User: The target is an EscE/YscE/SsaE family type III secretion system needle protein co-chaperone from Gammaproteobacteria.

Target sequence: MNTVIEHLQDIQLTHIEALALDQLVKRLNWAEIRACAVNDEEAYQIKDAIAKLQSALAYCGYAPR

Starting binder: SDEVEELIEILMAIKFLLEAAVKKGLSDYDPETKKAFLSIAEKVYDFVKKIMEEVEDEEIKEKLERLKERFEALLEALSRILEEES

Predicted structure:
Amino acid sequence: MNTVIEHLQDIQLTHIEALALDQLVKRLNWAEIRACAVNDEEAYQIKDAIAKLQSALAYCGYAPR
Amino acid sequence: SDEVEELIEILMAIKFLLEAAVKKGLSDYDPETKKAFLSIAEKVYDFVKKIMEEVEDEEIKEKLERLKERFEALLEALSRILEEES
Repeated sequence: MNTVIEHLQDIQLTHIEALALDQLVKRLNWAEIRACAVNDEEAYQIKDAIAKLQSALAYCGYAPR
Repeated sequence: SDEVEELIEILMAIKFLLEAAVKKGLSDYDPETKKAFLSIAEKVYDFVKKIMEEVEDEEIKEKLERLKERFEALLEALSRILEEES
């Protein structure tokens, strides 16, 4: 069961909000993400989670392009 | 419980994206987009509180409590930034 899509739907983001979230995913680079993590393990976990988030946004049509 | 762990990962990803954006500065984003960042933080904060009512595992509940605290801080930071730009 793909629960990431279900979780995003449960938050009930508007189209504008989903597009805003997609902009964050596309504009932030590794160095900026790493700076927010306490260690390399957390940074890699978050990078993987961001990739899942990006895929779910695209699947739901919130990231058209 | 795998579903809850995946949920926490996604919420953490949203948290890190918003925190990184605040740290970097929001000047490159449209006002509509900045308002959306605030709204996202509000919705996730409320969602975390809702999930915490349903979770019995103390370790998971502690992770959710920390997430709630981080989103509360994000709300305060985003609100202040938007207020100063108006």

Model: Nothing here is measured in a lab: the structures and the effect of each swap all come from a prediction model.

User: Does binding rise after Leu7Gln, Lys23Arg and Val44Thr?

Model: Yes, it is predicted to rise, and this mutant becomes the current lead. Gln7 rests on the target's His7 as leucine did, Arg23 grazes the target's Cys36 as well as Ala35, and Thr44 loosens the contact with the target's Ile11. These small shifts don't explain the gain or single out a swap.

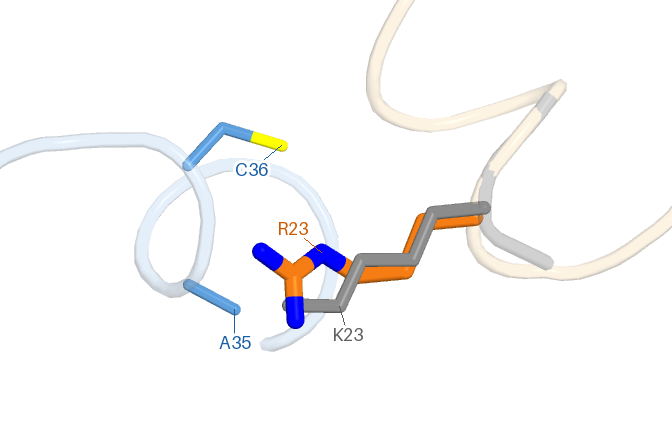
Lys23Arg beside the target's Ala35 and Cys36, with the old side chain gray, the new one orange and target residues blue. These views use one predicted model apiece and draw its polar contacts as dashes; a bond that most other predictions lack is treated as absent in the text.

User: Is the Ala13Arg, Ile14Glu, Ala36Val mutant a stronger or weaker binder than the current lead?

Model: Far weaker by prediction, and the binder can't be placed reliably. In the lead, Ala13 nestles against the target's Ala49, Ile50 and Leu53, Ile14 meets its Leu21, and Ala36 its Glu17. Forcing charges into the first two greasy sites is a likely cause, though Val36 may contribute.

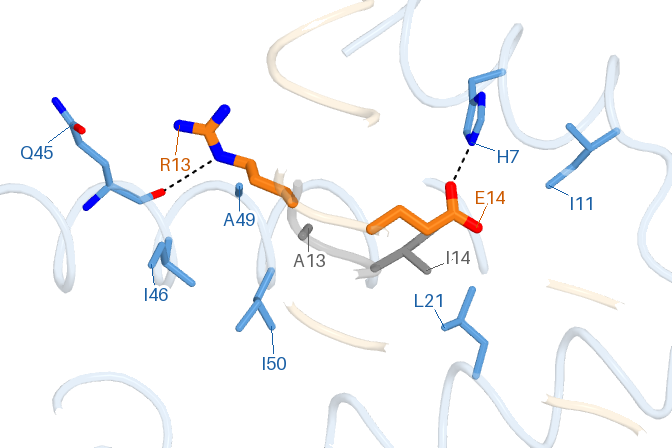
Ala13Arg and Ile14Glu with the target's Leu21, Ile46, Ala49 and Ile50.

User: Is binding lost with Leu11Val?

Model: No, predicted binding is preserved, and the lead keeps leucine. Leu11 only brushes the target's Ile11, so the shorter valine apparently gives up little by falling out of reach.

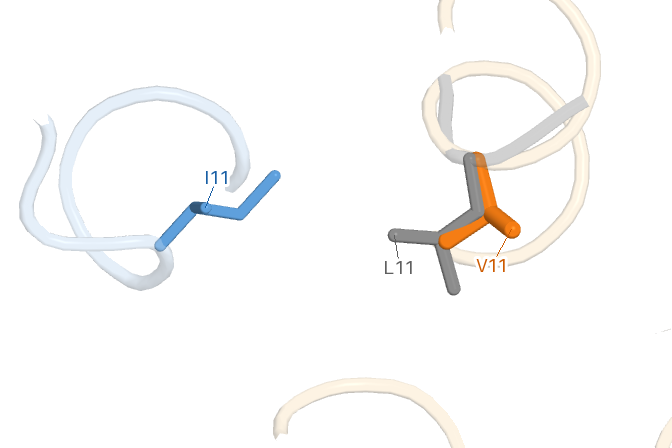
Leu11Val near the target's Ile11.

User: Does Glu3Leu make the binder bind the target better?

Model: No, it is predicted to bind worse, so Glu3 stays. Both side chains lie against the target's His7, but leucine offers it no polar partner, which may matter. Farther along, the binder's Phe16 and Ala20 lose touch with the target's Glu42 and Ile33, respectively.

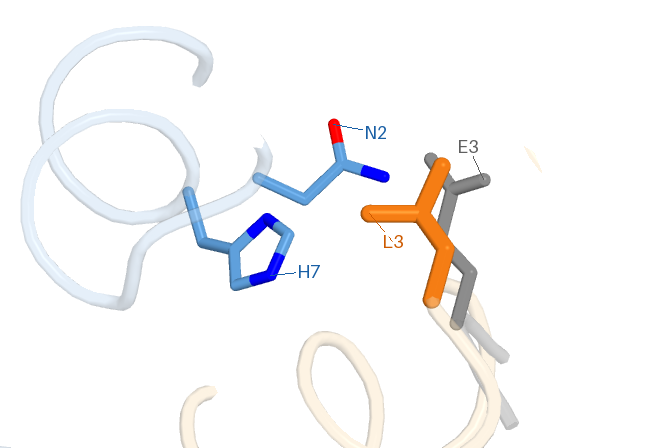
Glu3Leu beside the target's Asn2 and His7.

User: Does binding rise after Phe16Ile and Phe37Met?

Model: No, it stays flat in the prediction, and neither swap is kept. Ile16 retains the target's Cys36 and Ile46, trading Ala37 and Glu42 for Ile33. Met37 holds the target's Leu24 but lets go of its Ala20. Neither aromatic ring seems essential.

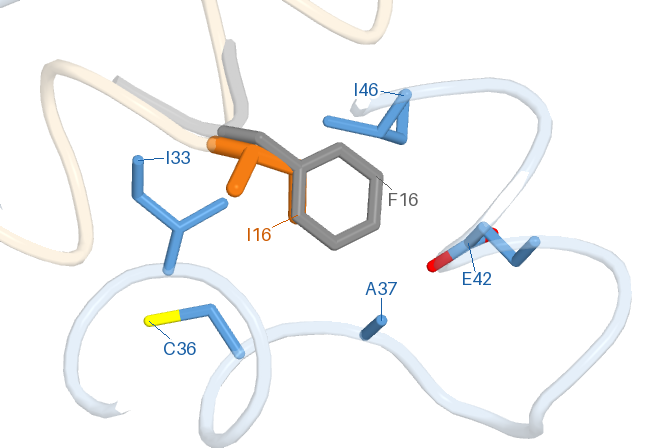
Phe16Ile among the target's Ile33, Cys36, Ala37, Glu42 and Ile46.

User: Is the Ile10Leu, Phe16Thr mutant stronger or weaker?

Model: Stronger, as modelled, and it becomes the current lead. Leu10 keeps the target's Leu53 and exchanges Val4 for His7 and Leu8, while the small Thr16 retains only Ile46 from phenylalanine's patch. The binder's Arg23 also gains a hydrogen bond to the backbone of the target's Ala35. Leucine's shape may fit better, or shedding the ring may let the helix settle; the two effects can't be separated.

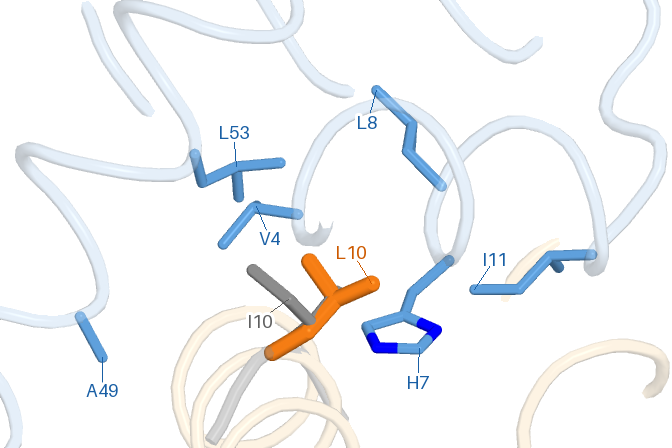
Ile10Leu among the target's Val4, His7, Leu8 and Leu53.

User: Is binding lost with Ala20Tyr, Tyr29Asn and Glu32Met?

Model: Yes, predicted binding declines, so the lead stands. Tyr20 spreads from the target's Leu28 onto its Leu24, Arg27 and Glu32, while Asn29 gives up tyrosine's packing on Leu24 and Arg27. Met32 still meets the target's Ile16. The binder's Ile14 and Leu18 lose their hydrophobic partners, so the new bulk may displace useful packing.

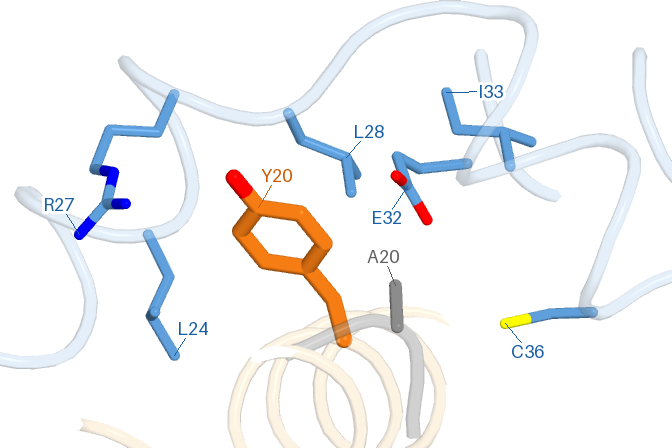
Ala20Tyr against the target's Leu24, Arg27, Leu28 and Glu32.

User: Does Lys50Arg improve binding?

Model: No, computed binding stays about the same, and the swap isn't kept. Lys50 has no lasting target contact, and arginine merely grazes the target's Asp10, probably too loosely for the opposite charges to help.

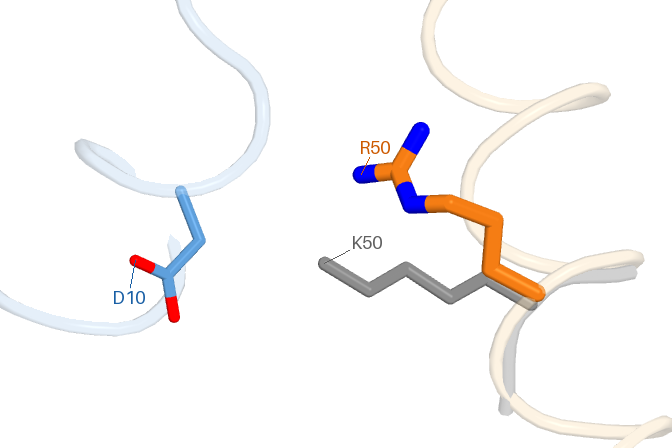
Lys50Arg near the target's Asp10.

User: Does binding rise after Ala36Tyr?

Model: No, it is expected to stay flat, and Ala36 remains. Tyrosine adds the target's Ile16 and Ala20 to the existing Glu17 contact, but the binder's Ile14 loses the target's Leu21 and its Ala20 loses Leu28. Gains and losses may cancel.

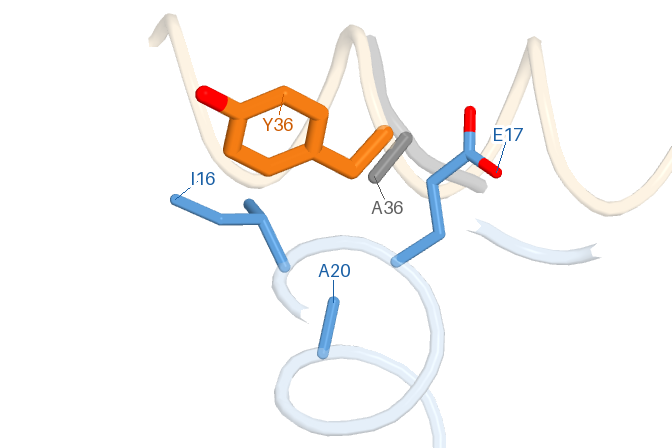
Ala36Tyr against the target's Ile16, Glu17 and Ala20.

User: Is the Glu9Phe, Ala13Phe, Glu19Ile mutant stronger or weaker?

Model: Weaker in the prediction, so it is set aside. Phe9 reaches the target's Val4, Gln45 and Ala49, escaping repulsion from Asp48 but sacrificing a salt bridge to Lys52. Phe13 adds the target's Ile46 and Leu53, while residue 19 still only skims its Cys36. The binder's Leu10, Ile14 and Leu17 all lose hydrophobic contacts, suggesting the rings wedge the helix away.

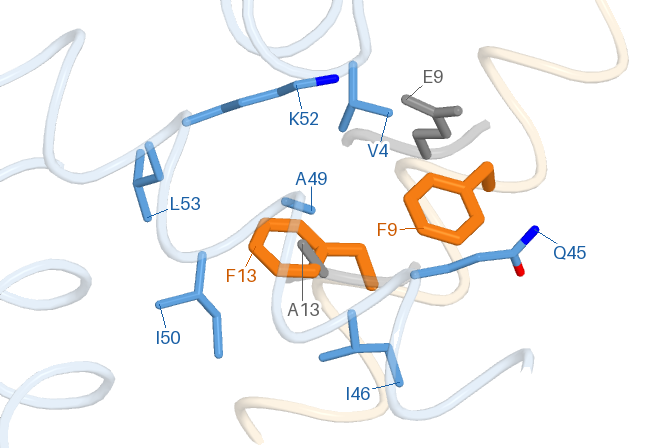
Ala13Phe and Glu9Phe with the target's Val4, Ile46, Ala49, Lys52 and Leu53.

User: Is binding lost with Glu6Ser?

Model: No, it holds in the model, and the lead is unchanged. Serine drops glutamate's hydrogen bond to the target's Thr3 and only lightly touches Thr3, Val4 and His7. That bond appears dispensable, perhaps because water can replace it.

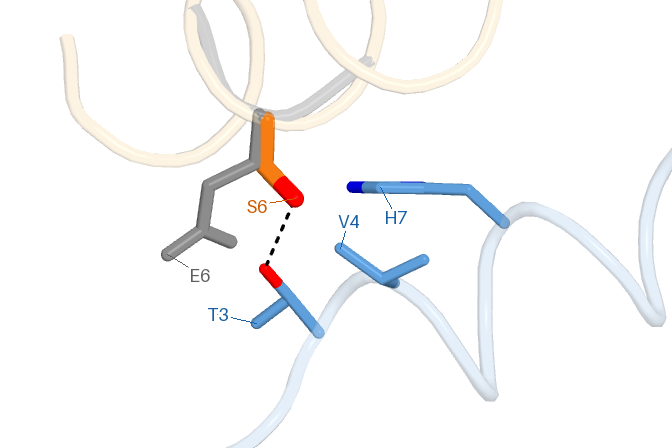
Glu6Ser near the target's Thr3, Val4 and His7.

User: Do Leu17Ile, Leu18Arg and Ala36Ser make the binder bind better?

Model: No, it is predicted to bind far worse, and none is kept. Ile17 retains the target's Leu24, Val25, Leu28 and Ile50 and adds Leu21, and Ser36 still meets its Glu17. Arg18, however, abandons leucine's contact with the target's Leu24. A charge beside that hydrophobic patch is a plausible cause, though it isn't tested alone.

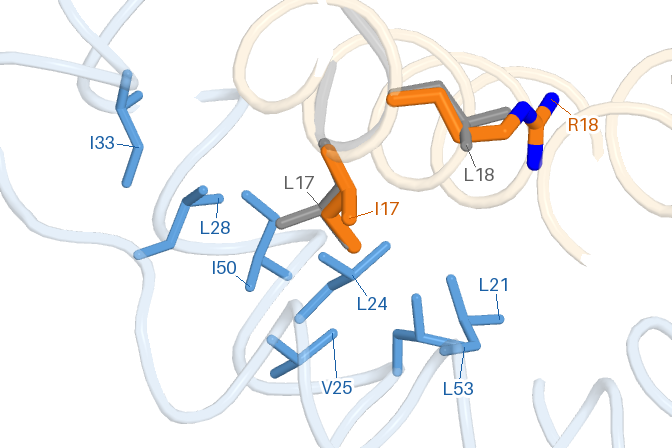
Leu17Ile and Leu18Arg with the target's Leu21, Leu24, Val25, Leu28 and Ile50.

User: Does binding rise after Ile14Gln, Tyr29Arg and Glu32Lys?

Model: No, predicted binding falls sharply, and the lead stands. Gln14 leaves the target's Leu21 to hydrogen-bond with its His7. Arg29 loses the target's Leu24 and Arg27, possibly repelled by the latter, and Lys32 loses its Ile16. One new hydrogen bond probably can't repay so much lost packing.

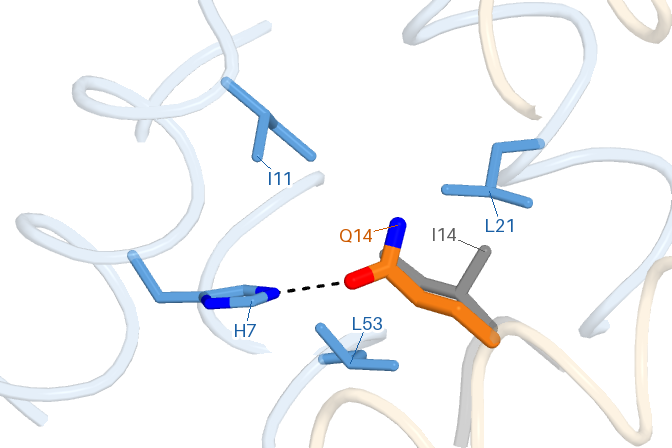
Ile14Gln with the target's His7, Ile11, Leu21 and Leu53.

User: Is the Ile40Val mutant stronger or weaker?

Model: Neither, it is modelled about on par, and Ile40 stays. The shorter valine keeps the target's Leu13 and Glu17 but misses Leu21, a loss this position seems to tolerate.

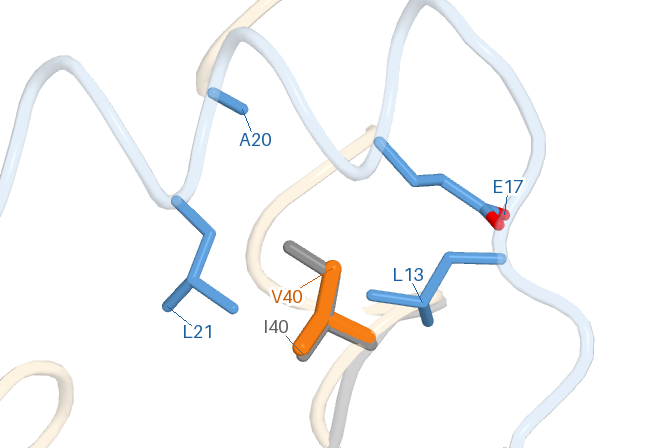
Ile40Val with the target's Leu13, Glu17, Ala20 and Leu21.

User: Is binding lost with Ser39Gly?

Model: No, predicted binding improves, making this mutant the current lead. Glycine gives up serine's hydrogen bond and packing with the target's Glu17. Nearby, the binder's Ala36 gains the target's Ile16, and its Lys43 gains Leu13 while losing a hydrogen bond to the Gln12 backbone. Removing the side chain may let the second helix sit closer.

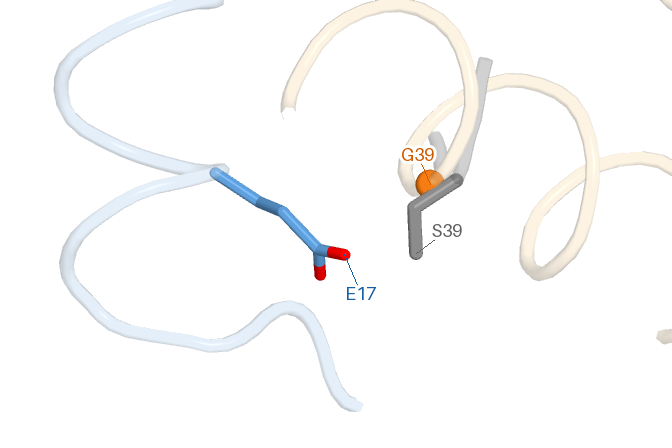
Ser39Gly beside the target's Glu17.

User: Does Glu3Asn improve binding?

Model: No, expected binding stays about the same, so Glu3 remains. Asparagine replaces packing on the target's His7 with a hydrogen bond and also touches its Asn2. Given leucine's setback, polarity seems to matter more here than charge.

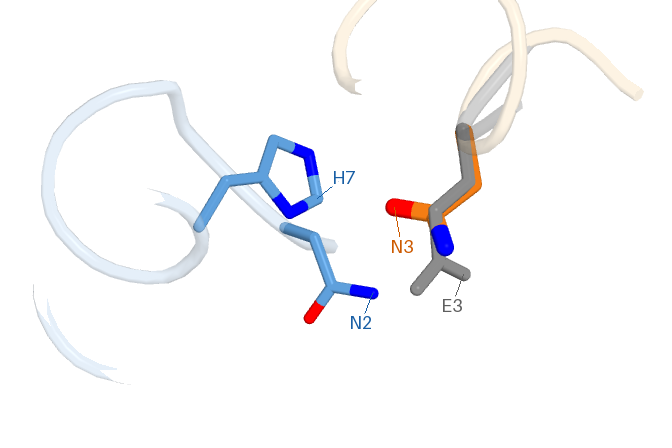
Glu3Asn beside the target's Asn2 and His7.

User: Does binding rise after Ala20Tyr, Tyr29Gln and Lys43Ile?

Model: No, it is predicted to fall, and the lead stands. Tyr20 again spreads over the target's Leu24, Arg27, Leu28 and Glu32, and Gln29 scarcely reaches Arg27, where tyrosine packed. Ile43 moves from the target's Leu13 and Glu17 to Ile11 and Gln12, forfeiting the Glu17 salt bridge. Crowding, the missing ring or the lost charge pair could each contribute.

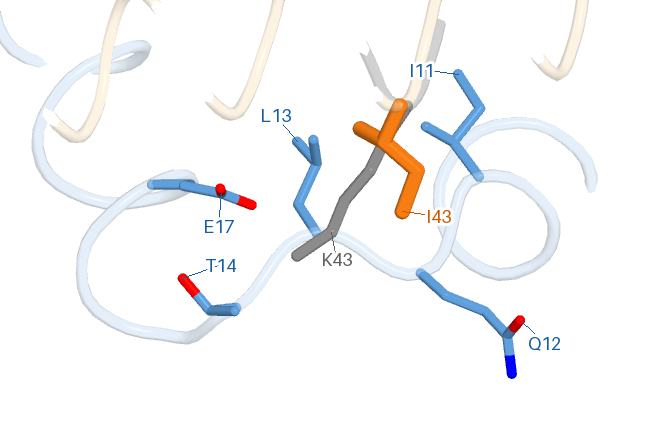
Lys43Ile with the target's Ile11, Gln12, Leu13 and Glu17.

User: Is the Tyr29Phe, Glu32His, Ala36Val mutant stronger or weaker?

Model: Much weaker by prediction, so it isn't kept. Phe29 holds the target's Arg27 and adds Leu24, and Val36 keeps its Ile16 and Glu17. His32 loses the target's Ile16, and the binder's Leu18 slips off Leu24. These changes don't fully explain so large a drop.

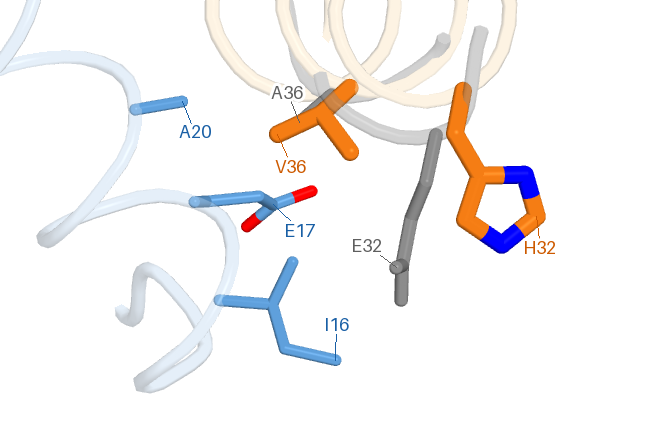
Ala36Val and Glu32His with the target's Ile16, Glu17 and Ala20.

User: Which design is best overall, and what does this target want?

Model: The best carries Leu7Gln, Ile10Leu, Phe16Thr, Lys23Arg, Ser39Gly and Val44Thr. It is predicted to bind far better than the start, with a confidently modelled interface.

Final binder: SDEVEEQIELLMAIKTLLEAAVRKGLSDYDPETKKAFLGIAEKTYDFVKKIMEEVEDEEIKEKLERLKERFEALLEALSRILEEES

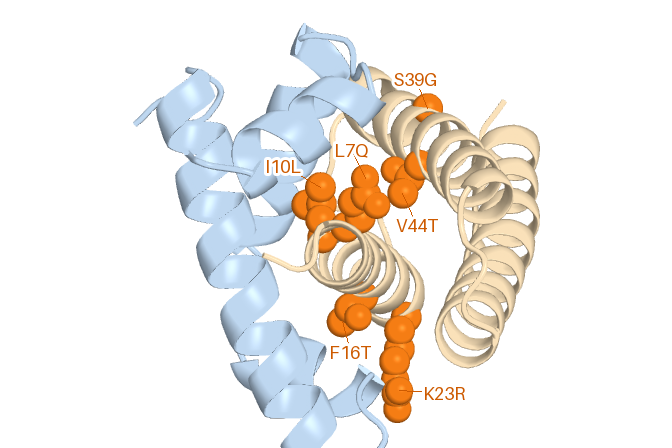
The final complex, with the target pale blue, the binder pale orange and side chains that differ from the start as orange spheres.

The predictions favor a hydrophobic stripe on the binder's first helix. Leu10 meets the target's Leu8 and Leu53, Ile14 its Leu21, Leu17 its Leu24, Val25, Leu28 and Ile50, and Leu18 its Leu24. Small side chains appear to suit binder positions 13, 16 and 20. On the second helix, Phe37 and Ile40 continue the packing, with some tolerance for other hydrophobic residues, and glycine beats serine at 39.

Around the edges, the predictions favor a polar residue at binder position 3 and keeping Tyr29 and Glu32. The lead also pairs its Glu9, Lys24 and Lys43 with the target's Lys52, Glu32 and Glu17, respectively.

They argue against bulk at binder positions 13 and 20, polar or charged residues at 14 and 18, and valine at 36, although these warnings all come from combined swaps. Extra contact at one position seems worth little when it disturbs the hydrophobic stripe.